Residue replacements in a minibinder designed against acyl-CoA thioesterase

The target was an acyl-CoA thioesterase from Betaproteobacteria.

Target sequence: MTAPAHTAFPAEADVHLVELVRPADANTHGTLFAPNGLALAGRTAYLAARLYCTQPVVMAAATRLDFVAPVPVGALLHLQAAVTRRGRSSITVRVEGWLDGCGTRALRGEFEMVAVDAHGRPTPVTPRPSRDEPIRYFHQG

Starting binder sequence: MRSERGRRLFKQAVRLFFQVPQKSEDGKILQAILGNLLEGNPTPEELEKMEKALDEVEENVKKNQ

This is the structural model for those sequences.
Amino acid sequence: MTAPAHTAFPAEADVHLVELVRPADANTHGTLFAPNGLALAGRTAYLAARLYCTQPVVMAAATRLDFVAPVPVGALLHLQAAVTRRGRSSITVRVEGWLDGCGTRALRGEFEMVAVDAHGRPTPVTPRPSRDEPIRYFHQG
Amino acid sequence: MRSERGRRLFKQAVRLFFQVPQKSEDGKILQAILGNLLEGNPTPEELEKMEKALDEVEENVKKNQ
Repeated sequence: MTAPAHTAFPAEADVHLVELVRPADANTHGTLFAPNGLALAGRTAYLAARLYCTQPVVMAAATRLDFVAPVPVGALLHLQAAVTRRGRSSITVRVEGWLDGCGTRALRGEFEMVAVDAHGRPTPVTPRPSRDEPIRYFHQG
Repeated sequence: MRSERGRRLFKQAVRLFFQVPQKSEDGKILQAILGNLLEGNPTPEELEKMEKALDEVEENVKKNQ
């Protein structure tokens, strides 16, 4: 599965989800309500971070968050996340979202995740060994 | 989030959004705030009301820890 030709995506993504947009996820105009889109993007970013390191993570921030195009009810939304940067205790994850079929870019964002110890305090990241292929699956939400 | 106040409130709202059950009263408040910040164009008066609500949600989260 590749990103749309007119949109630049990472050559390799750590996580790729496909989500069905349901009526319960919509605003009054029949398109994905932005907070629910944020939740989907955050979950995708969380998965990438959890698969990147051996420790639990928490979300500290979301930046560069754009809802580029409306996502109608019934659409299949592709969500792709990749780790783009690592700090001492932090992991930056970029998320891109687009509509199945037409490939219209729908959302994007960057999420700062922090590795934590058993008490919820930041701890240095311990990355997992590198993978040769990205993790892919289809989610039936 | 063009203003410094709006950006600060957005960061607070997002952090709390991922700490609170979405179906709870606080979760519904956070959804409404984030909906306005992401889909709306809040006035300074609306931002002030959001700030008070976010501070209350954050206080509730601390009490449940």

All structures and effects on binding were computed rather than measured, and are best read as plausible estimates.

The first mutant carried Q31T, in helix 2 of the binder, where the glutamine had rested against target P35 and hydrogen-bonded to target N36. It scored far above the starting design and became the current lead. T31 lay against target F33 and P35, while binder Q22, in a loop, took over the hydrogen bond to N36. The short, branched threonine probably suited this nonpolar patch better than a long polar side chain.

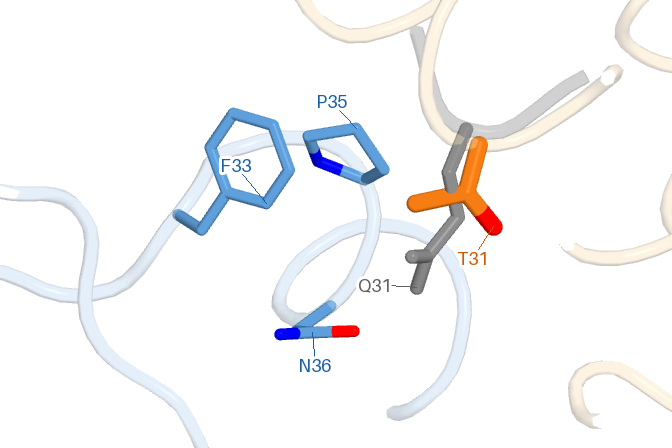
Binder replacement Q31T with target F33, P35 and N36, showing the old side chain in gray, the new one in orange and target residues in blue. Dashes in these pictures mark polar contacts in a single prediction; the text goes by what most predictions agree on, which may be fewer bonds.

V14I lengthened a side chain in binder helix 1 that had only grazed target L38 and A62. The mutant scored below the current lead and was set aside. I14 made fuller contact with target L38, so more contact did not in itself help, possibly because the added bulk disturbed the seating of the helix.

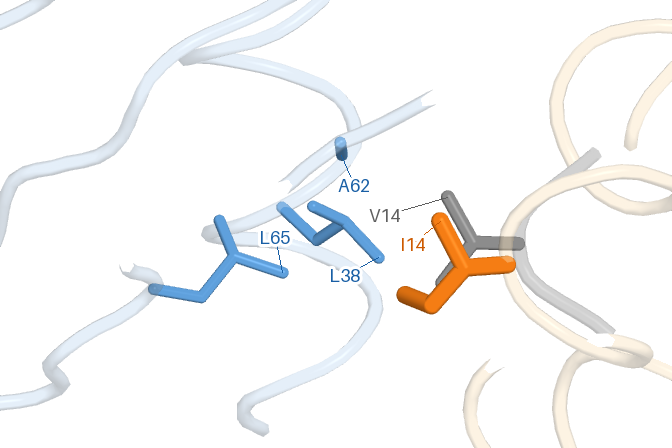
Binder replacement V14I with target L38, A62 and L65.

The next mutant combined V14A, Q22R and E45A. Binder V14 had lightly touched target L38 and A62, Q22 had hydrogen-bonded to target N36, and E45, in helix 3, had made no lasting contact. This combination scored above the current lead, and all three replacements were carried forward. A14 kept the light contacts, R22 kept the hydrogen bond and A45 stayed off the target. Elsewhere, binder L34 now reached target L38, and binder L38 reached target L65. A smaller residue at position 14 may have let these leucines settle closer, although no single replacement could be credited.

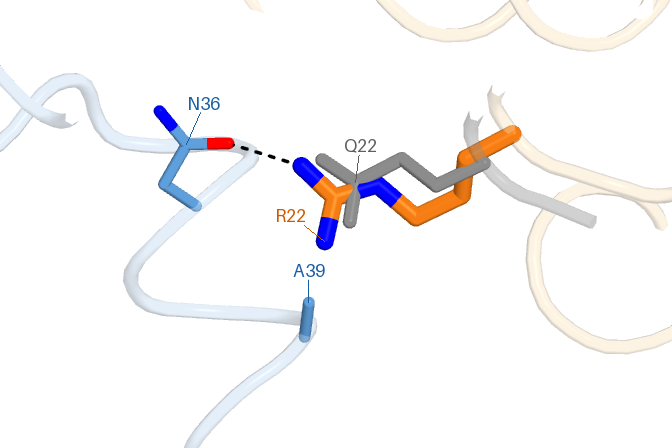
Binder replacement Q22R with target N36 and A39.

L34W exchanged a leucine in binder helix 2 that had sat against target P35 and L38. The result scored far below the current lead, and the leucine was retained. The mutant could not be placed reliably on the target. The large, rigid indole probably did not fit the space that the leucine had filled.

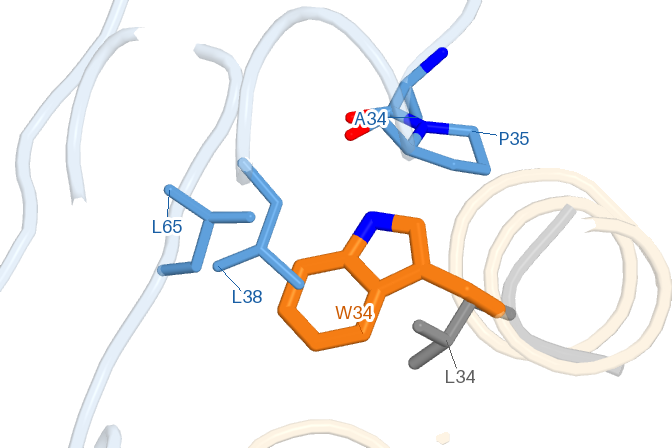
Binder replacement L34W, overlaid on the earlier design's pose, with target A34, P35, L38 and L65.

R5K, A14I, E25P and M50I were introduced together. Binder A14 had brushed target L38 and A62, whereas R5, E25 and M50, in helices 1, 2 and 3 respectively, had no stable partners on the target. The mutant scored far below the current lead and was dropped. Of the new residues only I14 met the target, at its L38. Binder L34 lost its contact with that same residue, and binder L38 left target L65 and gained target P35. As with V14I, isoleucine may have crowded the interface, but the other replacements, including a proline within a helix, could have contributed.

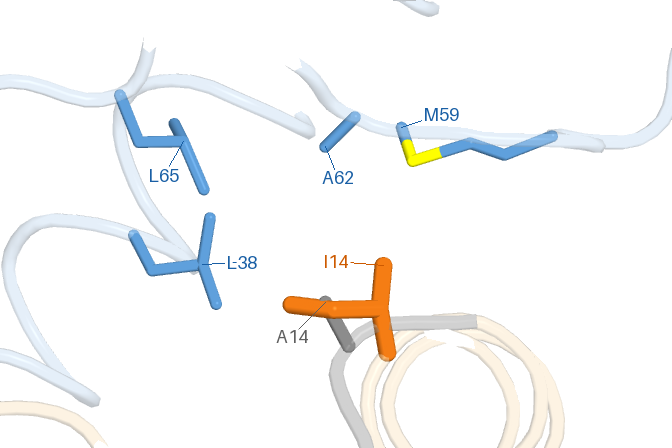
Binder replacement A14I with target L38, M59, A62 and L65.

Another mutant carried E4P, F10L and D55N. Binder F10, in helix 1, had leaned on target L65, while E4 in helix 1 and D55 in helix 3 lay outside the interface. It scored about level with the current lead, which was kept. L10 still met target L65, binder L38 no longer did, and P4 and N55 formed no stable contacts. Leucine appeared to be an adequate nonpolar substitute for the ring at position 10.

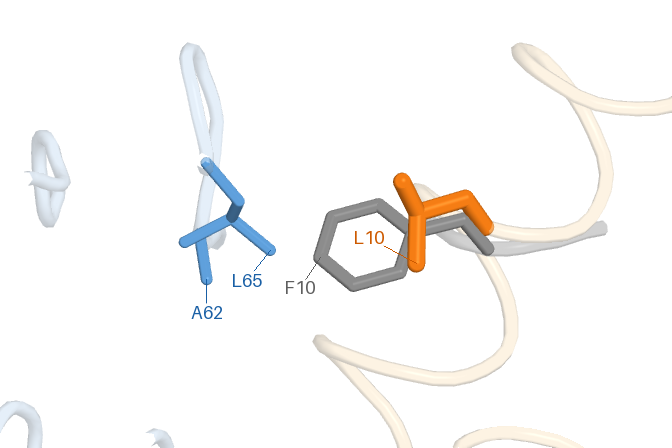
Binder replacement F10L with target A62 and L65.

F18S, T31V and E39M altered both contacting helices of the binder. F18, in helix 1, had nestled among target L38, A39, G42, M59 and F111, and T31 had touched target P35. E39, in helix 2, had lain along target N27, F33 and A34, hydrogen-bonding to N27 and to the A34 backbone. Scoring far below the current lead, the mutant was discarded. No dependable binding arrangement was predicted for it. Serine presumably left the hydrophobic pocket unfilled, and methionine could not reproduce the carboxylate's hydrogen bonds, but the effects of the three replacements were not separable.

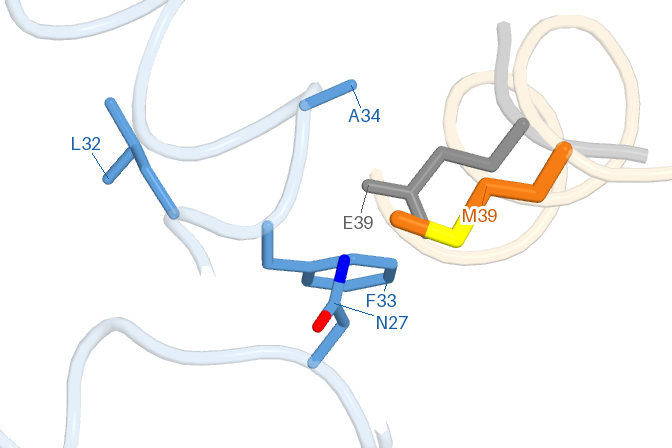
Binder replacement E39M, overlaid on the earlier design's pose, with target N27, L32, F33 and A34.

The combination F10Q, F17L and F18I replaced three phenylalanines of binder helix 1. F10 had contacted target L65, F17 had covered target P35, L38 and A39, and F18 had occupied the pocket extending to target M59 and F111. It scored far below the current lead and was not taken further. Its position on the target was uncertain. Because position 10 had already tolerated the loss of its ring, the smaller side chains at 17 and 18 were plausible causes, although the polar glutamine could not be excluded.

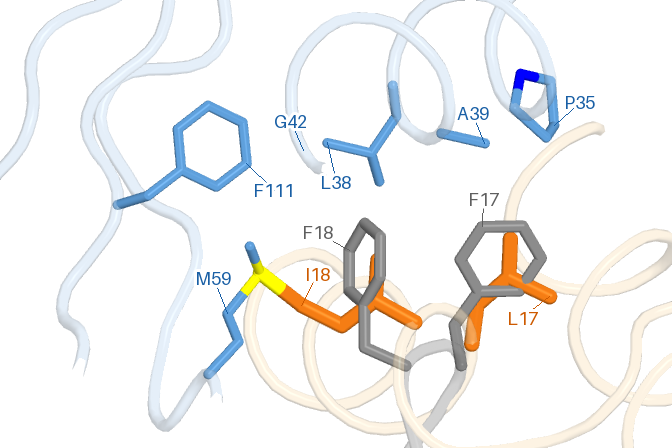
Binder replacements F18I and F17L with target P35, L38, A39, G42, M59 and F111.

K11Y, F18W and E39F each installed an aromatic side chain in the binder. K11, in helix 1, had skimmed target A62 and T63, F18 had filled its pocket, and E39 had hydrogen-bonded to target N27 and A34. The current lead scored far above this mutant and remained in place. The prediction gave no trustworthy complex. Tryptophan may have been too large for the pocket, and phenylalanine at position 39 had no polar group to accept hydrogen bonds. The part played by Y11 was unknown.

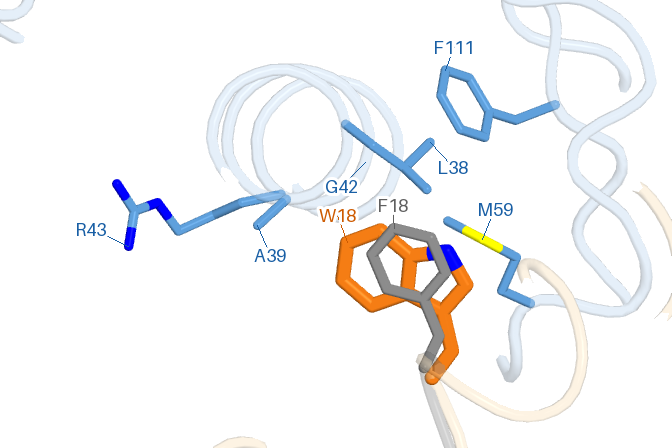
Binder replacement F18W, overlaid on the earlier design's pose, with target L38, A39, G42, R43, M59 and F111.

The single replacement L38A shortened a leucine in binder helix 2 that had contacted target A34 and L65. It scored far below the current lead and was rejected. A38 made only glancing contact with target A34 and F67, and binder E39 no longer lay closely against target N27. A methyl group was probably too short to fill this nonpolar part of the site.

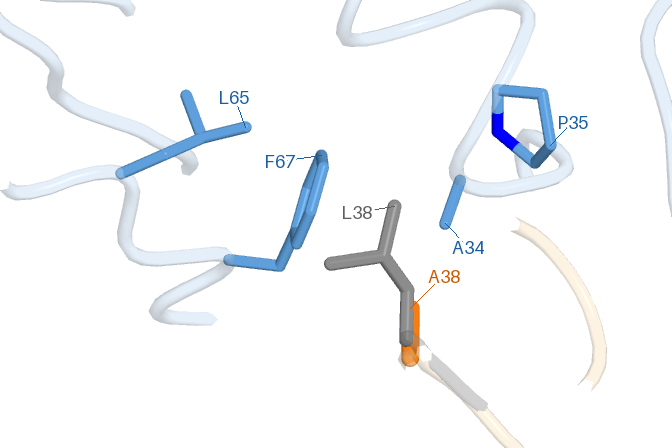
Binder replacement L38A with target A34, P35, L65 and F67.

F10L was then made alone, removing the binder ring that had rested on target L65. The mutant scored neither clearly above nor clearly below the current lead, which stayed unchanged. Here L10 had no persistent target contact, binder L38 lost target L65, and binder E39 sat less closely against target N27. These particular contacts therefore seemed to contribute little to predicted binding.

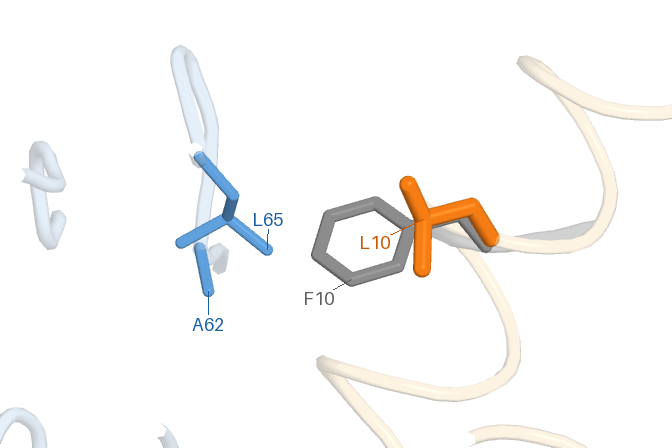
Binder replacement F10L with target A62 and L65.

A further mutant comprised R15M, F18V, L38E and E39Q. In the binder, R15 of helix 1 had just reached target A60, and F18 had sat in the hydrophobic pocket. Binder L38 had met target A34 and L65, and E39 had hydrogen-bonded to target N27 and A34. The mutant scored far below the current lead, and none of its replacements was kept. It had no well-defined placement on the target. Valine was probably too small for the pocket, and E38 would have brought a charge onto a nonpolar surface. The effects of M15 and Q39 could not be judged in this company.

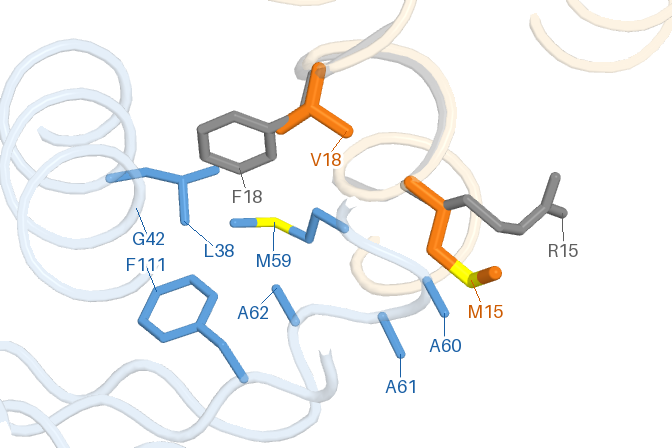
Binder replacements F18V and R15M, overlaid on the earlier design's pose, with target L38, G42, M59, A60, A61, A62 and F111.

E4P, R7E and F10L, in binder helix 1, were combined with N60R in helix 3. Among the old residues only F10 had consistently touched the target, at L65. This mutant scored above the current lead and succeeded it. L10 contacted target L65, binder L38 lost that contact, and P4, E7 and R60 had no stable target partners. The contacts did not explain the gain. Since F10L had been neutral both alone and with E4P and D55N, R7E or N60R may have helped through charge distribution or helix stability, but neither was tested alone.

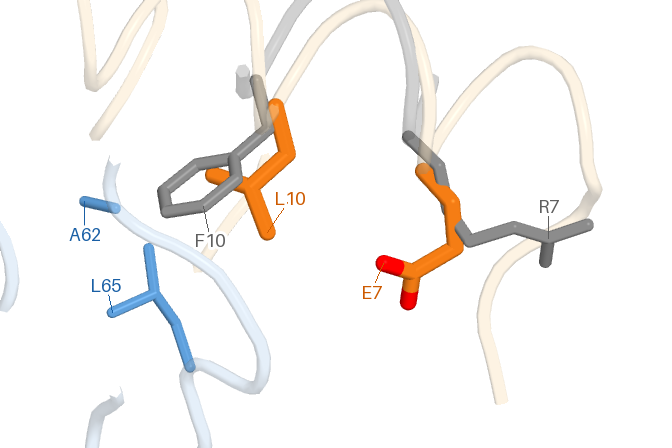
Binder replacements F10L and R7E with target A62 and L65.

On this background, R15A, F18Y and E39A were made together. Binder R15 had lain against target A60, F18 had occupied the pocket lined by target M59 and F111, and E39 had held its hydrogen bonds to target N27 and A34. The outcome was a score far below that of the current lead, which was retained. The mutant's binding mode could not be assigned with confidence. Alanine removed the hydrogen-bonding group at position 39, and the tyrosine hydroxyl may have been unwelcome in a nonpolar pocket. Shortening R15 could have added to the cost.

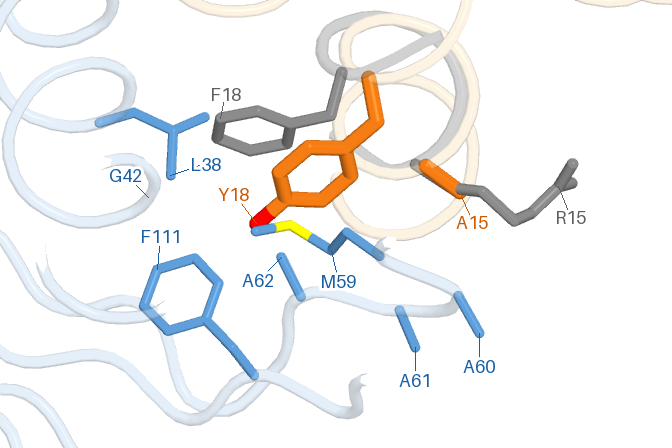
Binder replacements F18Y and R15A, overlaid on the earlier design's pose, with target L38, G42, M59, A60, A61, A62 and F111.

A14D, F18D, R22F and E39K redistributed charge on the binder. A14 had grazed target L38, A62 and L65, and F18 had filled the pocket. R22 had hydrogen-bonded to target N36 and touched target A39, while E39 had engaged target N27, F33 and A34. This set scored far below the current lead and was abandoned. No convincing complex emerged. Burying aspartates against nonpolar residues was likely to be costly, and neither F22 nor K39 could be expected to reproduce the earlier hydrogen bonds.

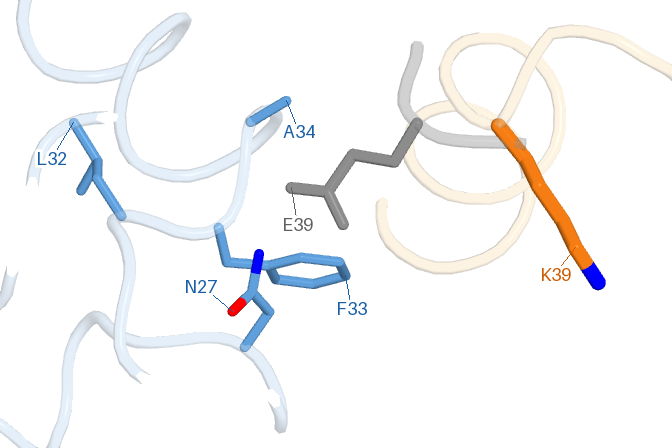
Binder replacement E39K, overlaid on the earlier design's pose, with target N27, L32, F33 and A34.

The replacements K11P, A14F, R22Y and L38F were also combined. Binder K11 had rested on target T63, A14 had lightly touched target L38, A62 and L65, and R22 had engaged target N36 and A39. Binder L38 had lain against target A34 and F67. The mutant scored far below the current lead and was not adopted. Its placement was unreliable even though binder F18 and E39 were intact. Proline may have distorted the middle of helix 1, and the new rings may have crowded the interface, in keeping with the earlier results for isoleucine at position 14.

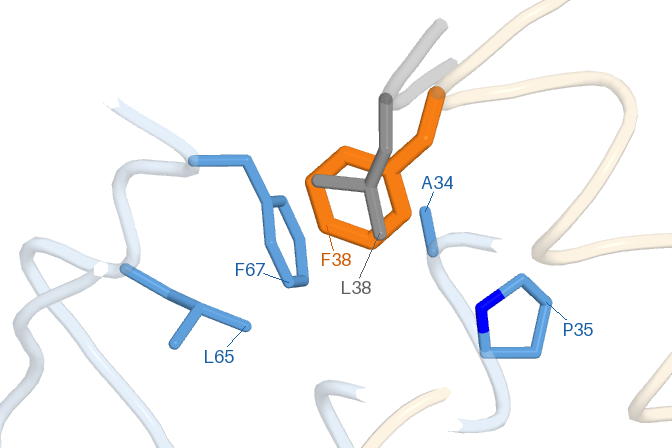
Binder replacement L38F with target A34, P35, L65 and F67.

The best design overall carried E4P, R7E, F10L, V14A, Q22R, Q31T, E45A and N60R. It scored far above the starting design, and its interface was predicted with confidence.

Final binder sequence: MRSPRGERLLKQAARLFFQVPRKSEDGKILTAILGNLLEGNPTPAELEKMEKALDEVEERVKKNQ

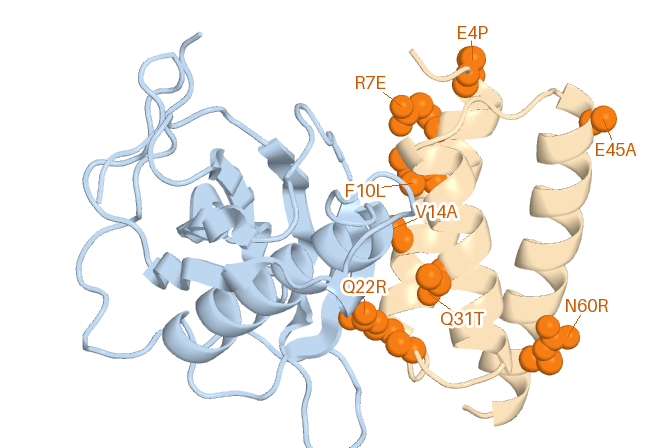
The whole final complex, with the target in pale blue, the binder in pale orange and side chains that differ from the start as orange spheres.

Taken together, the predictions favored a closely fitted nonpolar face accompanied by hydrogen bonds. On binder helix 1, this meant phenylalanine at 18, in the pocket formed by target L38, A39, G42, M59 and F111, and phenylalanine at 17, over target L38 and A39. On helix 2, it meant a compact threonine at 31 against target P35, the clearest single gain, with leucine at 34 against target P35 and L38 and leucine at 38 against target A34 and F67. Binder E39 hydrogen-bonded to target N27 and the A34 backbone, binder R22 to target N36, and binder R2 to the backbone of target L65. Binder K11 and R15 lay along target T63 and A60, position 14 did best with a small residue, and position 10 accepted leucine or phenylalanine.

The predictions disfavored added bulk at binder positions 14 and 34 and truncation of binder L38. Every mutant that replaced binder F18 or E39 also scored far below the current lead, including those that put charges on the nonpolar face. Those replacements always came with others, so keeping F18 and E39 was the cautious reading rather than an individually demonstrated requirement.